A nanobody against a DUF4406 domain-containing protein

The nanobody covered a surface near the C-terminal end of a DUF4406 domain-containing protein from Oscillospiraceae. This surface ran along a helical face of mixed charged and hydrophobic side chains, through a short loop and onto a strand. All structures and outcomes described here were computed, and none was measured.

Target sequence: MKIYIAGKITGDPNYKSKFNAAHLSIVYQYDVPINPALLPAGLSKADYARICFAMIDTADKVMFLPDWQESPGARLEMEYCLYTGKDIEILPVIPEV

Starting nanobody: QVQLVESGGGLVQAGGSLRLSCAASGFTSRITFEAWYRQAPGKEREWVAAISAGNGNAKYADSVKGRFTISRDNAKNTVYLQMNSLKPEDTAVYYCYVMGSGNYWGQGTQVTVSA

Backbone model:
Amino acid sequence: MKIYIAGKITGDPNYKSKFNAAHLSIVYQYDVPINPALLPAGLSKADYARICFAMIDTADKVMFLPDWQESPGARLEMEYCLYTGKDIEILPVIPEV
Amino acid sequence: QVQLVESGGGLVQAGGSLRLSCAASGFTSRITFEAWYRQAPGKEREWVAAISAGNGNAKYADSVKGRFTISRDNAKNTVYLQMNSLKPEDTAVYYCYVMGSGNYWGQGTQVTVSA
Repeated sequence: MKIYIAGKITGDPNYKSKFNAAHLSIVYQYDVPINPALLPAGLSKADYARICFAMIDTADKVMFLPDWQESPGARLEMEYCLYTGKDIEILPVIPEV
Repeated sequence: QVQLVESGGGLVQAGGSLRLSCAASGFTSRITFEAWYRQAPGKEREWVAAISAGNGNAKYADSVKGRFTISRDNAKNTVYLQMNSLKPEDTAVYYCYVMGSGNYWGQGTQVTVSA
């Protein structure tokens, strides 16, 4: 199963580690991660959107990280997924203890 | 002021049904989609169902597929969760979530399913 990872990148200084954790969790289940955090820096917002929608279209399912609601891009991807009937999984919010 | 008010929770025997409602008020911008989440004691809050405000397409968590139905009434800005064939593991506080100009959460309604 191909799984796209959606979550907050812009404004999160730790986005690489959180996307890598999700990436590894997908690999551990013998699935194929499609990870936008691996895209090169320096592209325009329009280019990232174009690439990421193509990644979503390629994926069998989209995994939304717990912070996706803080990201305008991830919220747009959620609207797209629901509208187009893309399968989704939303990771639970881990309680702060 | 935006408010989300959940209702319809309660105590029901396993195999029974409940219908949750979430009435949204005070929105001045477009609602893009709605969802239901739930949280059992000692567990993480988990997604249950979501519906597009644009075309009514719905998605469900695997644990509720075929038993729960999300729907919306565009005229009332109200979203529903019809829960059929309820199981004790469905016991939780159910939260309404609405995406509009931002993220909005309801206060929660308790659903208790007895064996």

Residues are numbered sequentially along each chain, not by an antibody scheme. In the starting model, the binder's CDR1 lay against target Trp68, Met78, Glu79 and Leu82. CDR2 followed the target from Leu82 to Ile88, CDR3 met Trp68, Gln69 and Arg75, and framework Trp47 rested on target Ile88 and Ile90. Each variant was built from, and compared with, the best design so far, called the reference.

The first variant combined N55Q in CDR2 with Y97I in CDR3, and predicted affinity fell sharply. Binder Asn55 had lain against target Tyr83 and hydrogen-bonded to its backbone, while binder Tyr97 had contacted Trp68 and Gln69 and hydrogen-bonded to the latter. The variant could not be placed on the target with confidence. Either the longer amide or the loss of the aromatic ring could have been responsible.

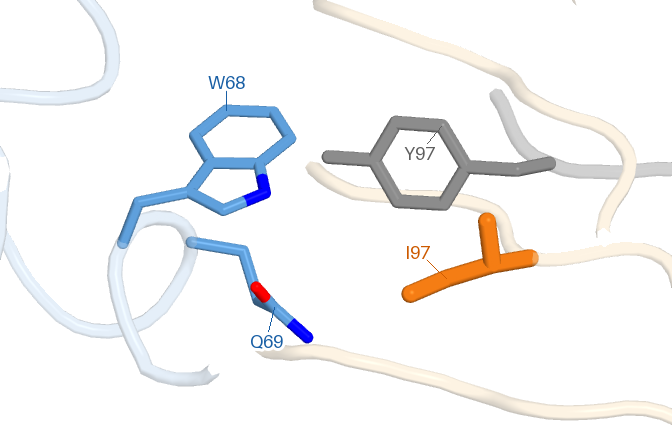
Y97I beside target Trp68 and Gln69, with the old side chain in gray, the new one in orange and target residues in blue. Dashes in these pictures mark polar contacts in a single prediction; only those that persist from model to model count as bonds in the text.

S52R, in CDR2, was far inferior by the score. The binder's small Ser52 had sat against target Leu82, and with arginine there no reliable complex emerged. A long, charged side chain probably could not fit so close to this hydrophobic part of the helix.

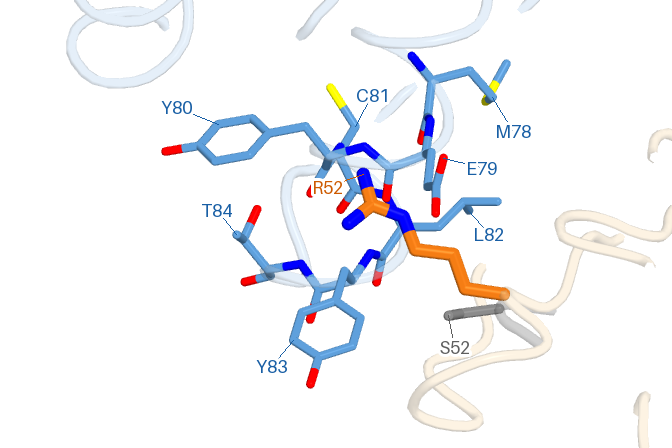
S52R laid onto the earlier design's pose, with target residues Met78 through Thr84.

With G54N, also in CDR2, predicted affinity rose. Binder Gly54 had only grazed target Tyr83, whereas asparagine supplied a side chain that rested against it. In CDR3, the Gly100 backbone and Asn103 also gained hydrogen bonds to target Arg75, so the benefit may have come from both places. This variant became the reference.

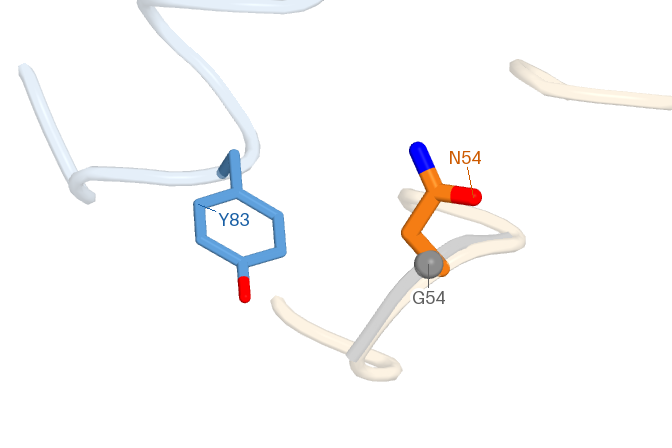
G54N next to target Tyr83.

Pairing I51T in CDR2 with N103H in CDR3 made predicted affinity fall steeply. Binder Ile51 had scarcely reached target Leu82, but Asn103 had hydrogen-bonded to both Arg75 and the Gln69 backbone. The modelled binding position became uncertain. Histidine may have failed to reproduce those bonds, or threonine may have weakened the nanobody's core, into which this isoleucine usually points.

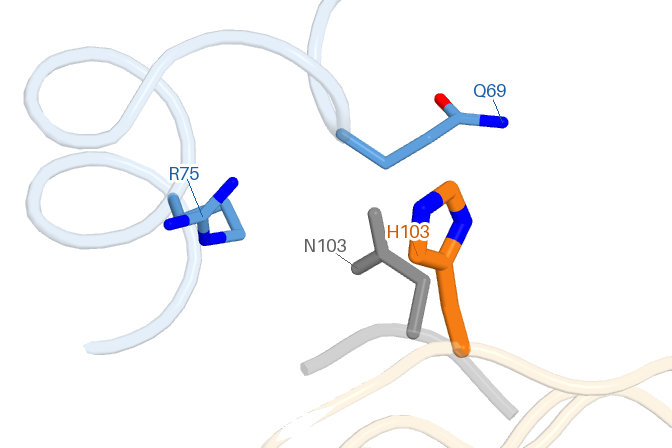
N103H with target Gln69 and Arg75.

The CDR3 mutation S101G was inferior by the score. Binder Ser101 had only brushed target Arg75, and glycine made no consistent contact. The hydrogen bonds from binder Gly100 and Asn103 to Arg75 disappeared as well. A run of three glycines may have left the loop too flexible to hold them.

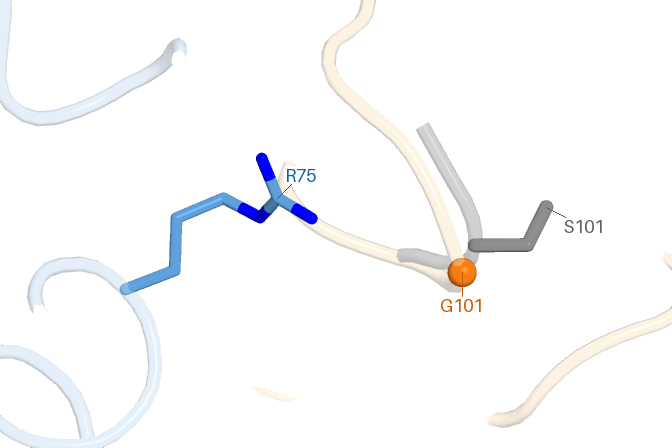
S101G near target Arg75.

Predicted affinity rose with T32R in CDR1. Binder Thr32 had simply lain against target Glu79, and arginine kept that contact while adding a salt bridge. Binder Phe33 gained contact with Glu79, and Asn54 formed a hydrogen bond to it. There were costs: Arg32 came near the like charge of target Arg75, binder Gly100 and Asn103 lost their bonds to Arg75, and Met99 lost contact with target Trp68. The gains around Glu79 apparently outweighed these, and T32R joined G54N in the reference.

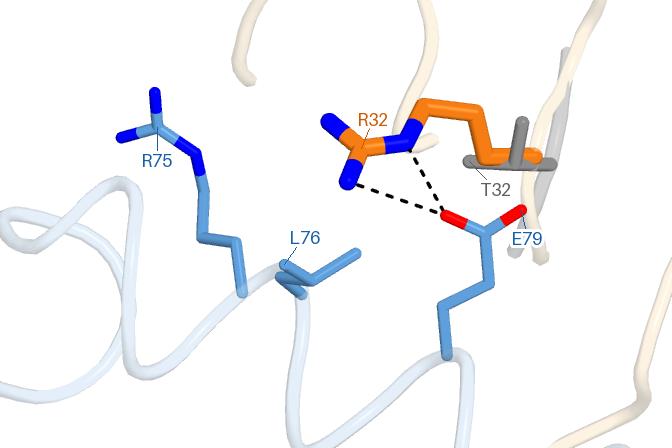
T32R with target Arg75, Leu76 and Glu79.

N55K, in CDR2, brought a large fall in predicted affinity. It removed the binder asparagine that hydrogen-bonded to the backbone of target Tyr83, and no dependable binding mode was found. Lysine can donate hydrogen bonds too, but its long, flexible chain probably could not present a donor in the same place.

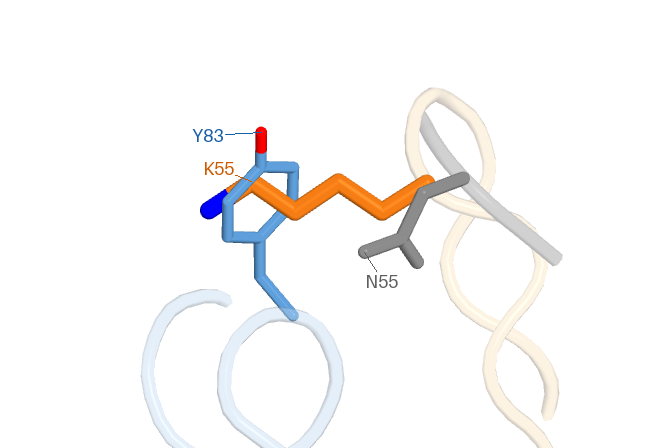
N55K laid onto the earlier design's pose beside target Tyr83.

A variant carrying I51T in CDR2 and Y97F in CDR3 proved much inferior by the score. Binder Ile51 had been at the fringe of target Leu82, and Tyr97 had rested on Trp68 and Gln69. The variant had no convincing placement. Phenylalanine preserved the ring, and both variants containing I51T had fared badly, which cast suspicion on the threonine, although neither mutation was tested alone.

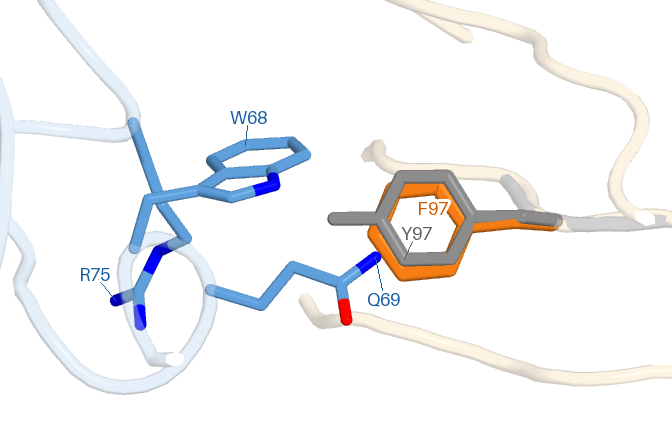
Y97F laid onto the earlier design's pose, with target Trp68, Gln69 and Arg75.

M99D and N103P were introduced together in CDR3, and predicted affinity rose greatly. Binder Met99 had merely leaned on target Arg75, whereas aspartate formed a salt bridge with it. Pro103 gave up the asparagine's hydrogen bond to the target's Gln69 backbone and settled against Arg75. In the framework, Tyr37 gained a hydrogen bond to target Trp68, while Glu44 lost contact with target Pro92. The aspartate plausibly offset the positive charge gathered around target Arg75 and binder Arg32, and proline may have stiffened the loop, but their contributions could not be separated. Both were carried into the new reference.

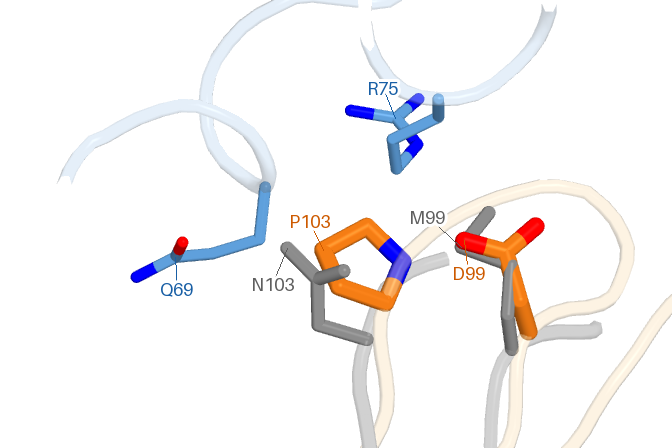
M99D and N103P with target Gln69 and Arg75.

N57L, in CDR2, scored as far inferior. Binder Asn57 had hydrogen-bonded to the backbones of target Leu82 and Tyr83, near the end of the helix, where carbonyl groups typically lack helical partners. Leucine has a similar size but no side-chain donor, and it only skimmed that stretch. New framework contacts, Glu44 with target Pro92 and a backbone hydrogen bond between Arg45 and target Val93, did not compensate.

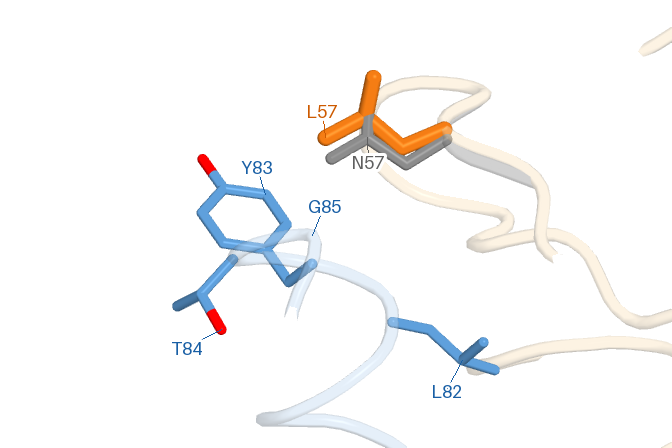
N57L with target Leu82, Tyr83, Thr84 and Gly85.

Predicted affinity fell a long way with K59W, at the end of CDR2. Binder Lys59 had lain along target Leu82, Gly85 and Ile88, hydrogen-bonded to the Gly85 backbone and formed a salt bridge with Asp87. With tryptophan, the complex could not be modelled confidently. The site seemed to suit a slender chain with a charged tip better than a bulky, neutral ring.

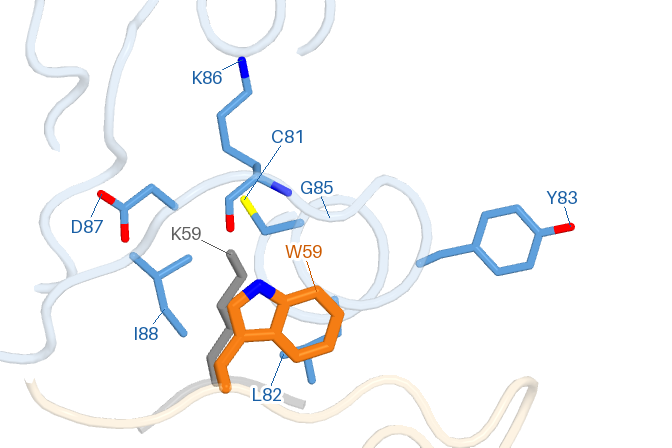
K59W with target residues Cys81 through Ile88.

The CDR2 mutation N55G also lowered predicted affinity greatly. The binder lost both its side-chain contact with target Tyr83 and the hydrogen bond to that residue's backbone, and glycine made no lasting contact in their place. Since removing the side chain was as unwelcome as lengthening it, the asparagine appeared to contribute more than a tolerable size.

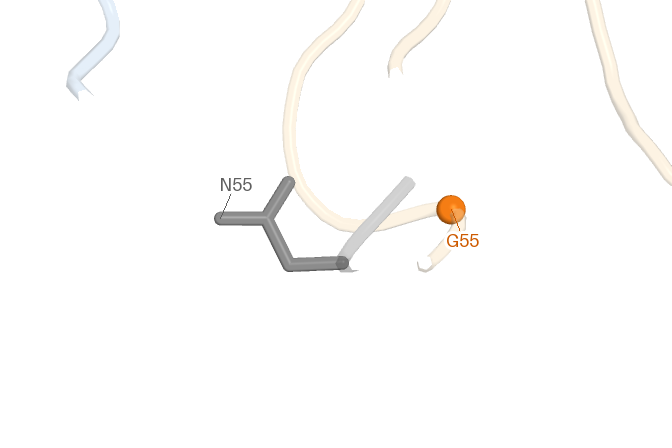
N55G with the old binder laid onto the new pose, where no target residue is close enough to be drawn.

R32Q, in CDR1, came out far inferior by the score. Glutamine relieved the binder's like-charge encounter with target Arg75, but it lost the salt bridge and hardly reached Glu79. Framework Glu44 regained contact with target Pro92, to little avail. The attraction to Glu79 seemed worth more than the repulsion cost.

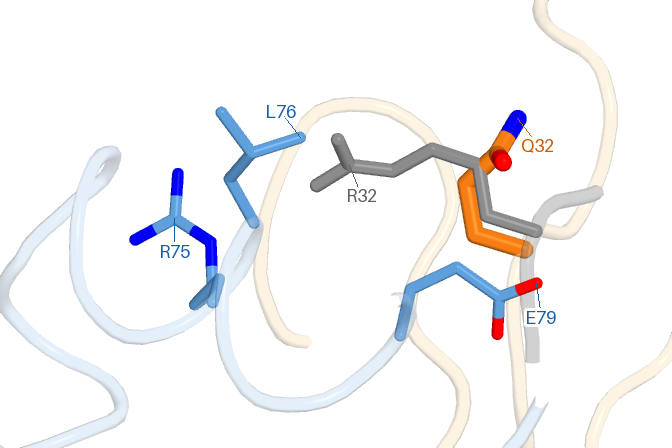
R32Q with target Arg75, Leu76 and Glu79.

With N54D in CDR2 and G102H in CDR3, predicted affinity was essentially unchanged. Binder Asp54 still rested on target Tyr83 but brought a negative charge near Glu79. His102, like the glycine before it, made only marginal contact with target Arg75, while the binder's Ser101 backbone gained a hydrogen bond to that arginine. Small gains and losses may have cancelled, and the reference was kept.

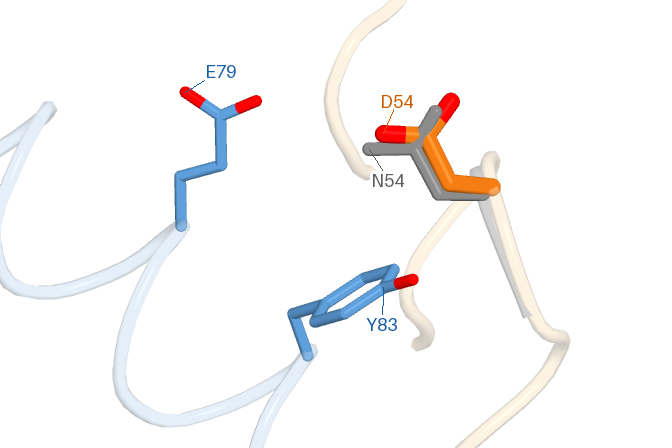
N54D with target Glu79 and Tyr83.

R32M in CDR1 together with N55F in CDR2 produced a steep fall in predicted affinity. Binder Met32 still lay against target Glu79, and Phe55 against Tyr83, but the salt bridge and the backbone hydrogen bond were both gone. Hydrophobic contact apparently could not replace these polar interactions, though the share of each loss was unknown.

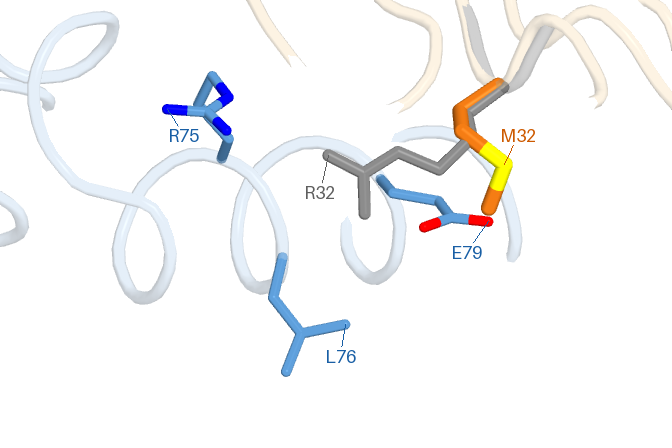
R32M with target Arg75, Leu76 and Glu79.

By the score, F33K in CDR1 was greatly inferior. Binder Phe33 had sat amid target Trp68, Met78, Glu79 and Leu82, and the lysine variant found no well-defined position on the target. Although Glu79 offered an opposite charge, the patch was mostly hydrophobic, and lysine probably could neither fill it nor be buried there cheaply.

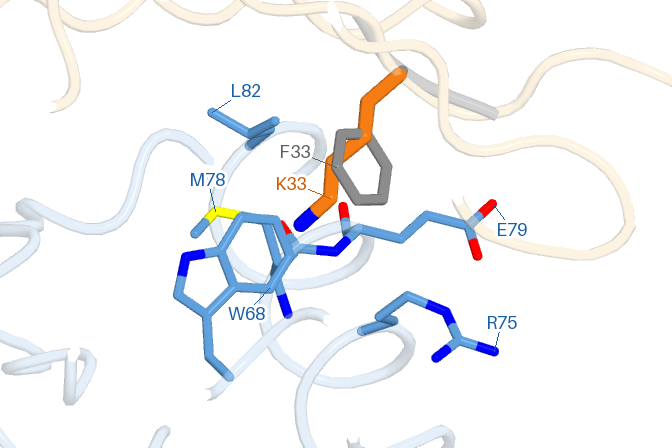
F33K laid onto the earlier design's pose, with target Trp68, Arg75, Met78, Glu79 and Leu82.

For R32Y in CDR1, predicted affinity fell heavily. The binder's tyrosine kept contact with target Glu79 but could not form the salt bridge. Framework Tyr37 gained a hydrogen bond to target Gln69, and Trp105 came to rest on the same residue, without making up the loss. As with glutamine, the likeliest explanation was the missing positive charge.

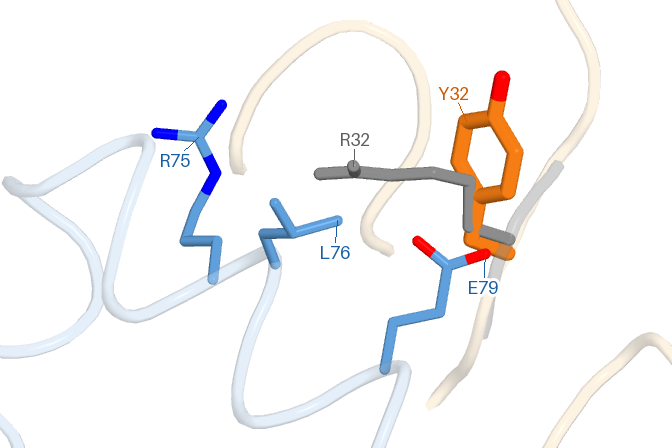
R32Y with target Arg75, Leu76 and Glu79.

G102S, in CDR3, left predicted affinity about level. Glycine and serine alike only brushed target Arg75, suggesting that this binder position lay at the edge of the interface. The reference stayed as it was.

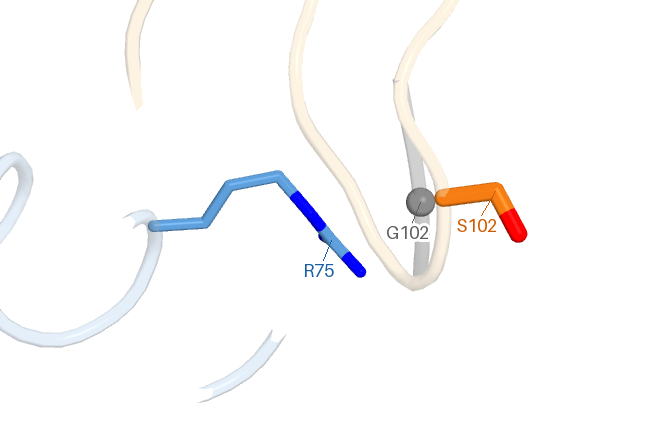
G102S near target Arg75.

The best design overall carried T32R, G54N, M99D and N103P. It was far superior to the starting nanobody by the score, and its interface was predicted with confidence.

Final nanobody: QVQLVESGGGLVQAGGSLRLSCAASGFTSRIRFEAWYRQAPGKEREWVAAISANNGNAKYADSVKGRFTISRDNAKNTVYLQMNSLKPEDTAVYYCYVDGSGPYWGQGTQVTVSA

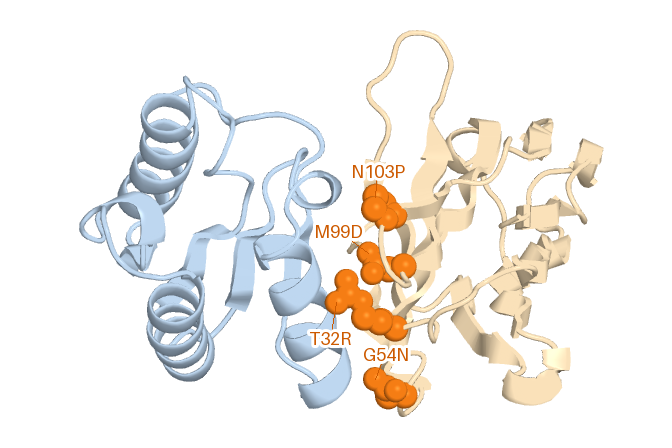
The final complex, with the target in pale blue, the binder in pale orange and the side chains that differ from the start as orange spheres.

The predictions favored a binder that answered both charges on the target helix, with Arg32 against target Glu79 and Asp99, accompanied by Pro103, against target Arg75. They favored aromatic Phe33 on the hydrophobic patch of target Trp68, Met78 and Leu82, and a small side chain at binder position 52 beside Leu82. At the end of the helix they preferred short amides, with Asn55 and Asn57 bonding to the target backbone and Asn54 resting on Tyr83, followed by Lys59 reaching target Gly85 and Asp87. Binder Tyr37, Trp47 and Tyr97 completed the interface, although their individual importance was not established.

The changes to avoid, by these predictions, were a neutral residue at binder position 32, lysine at 33, bulk at 52 or 59, loss of the asparagine at 55 or 57, and glycine at 101. Threonine at 51 remained suspect, whereas position 102 accepted substitution with little computed effect.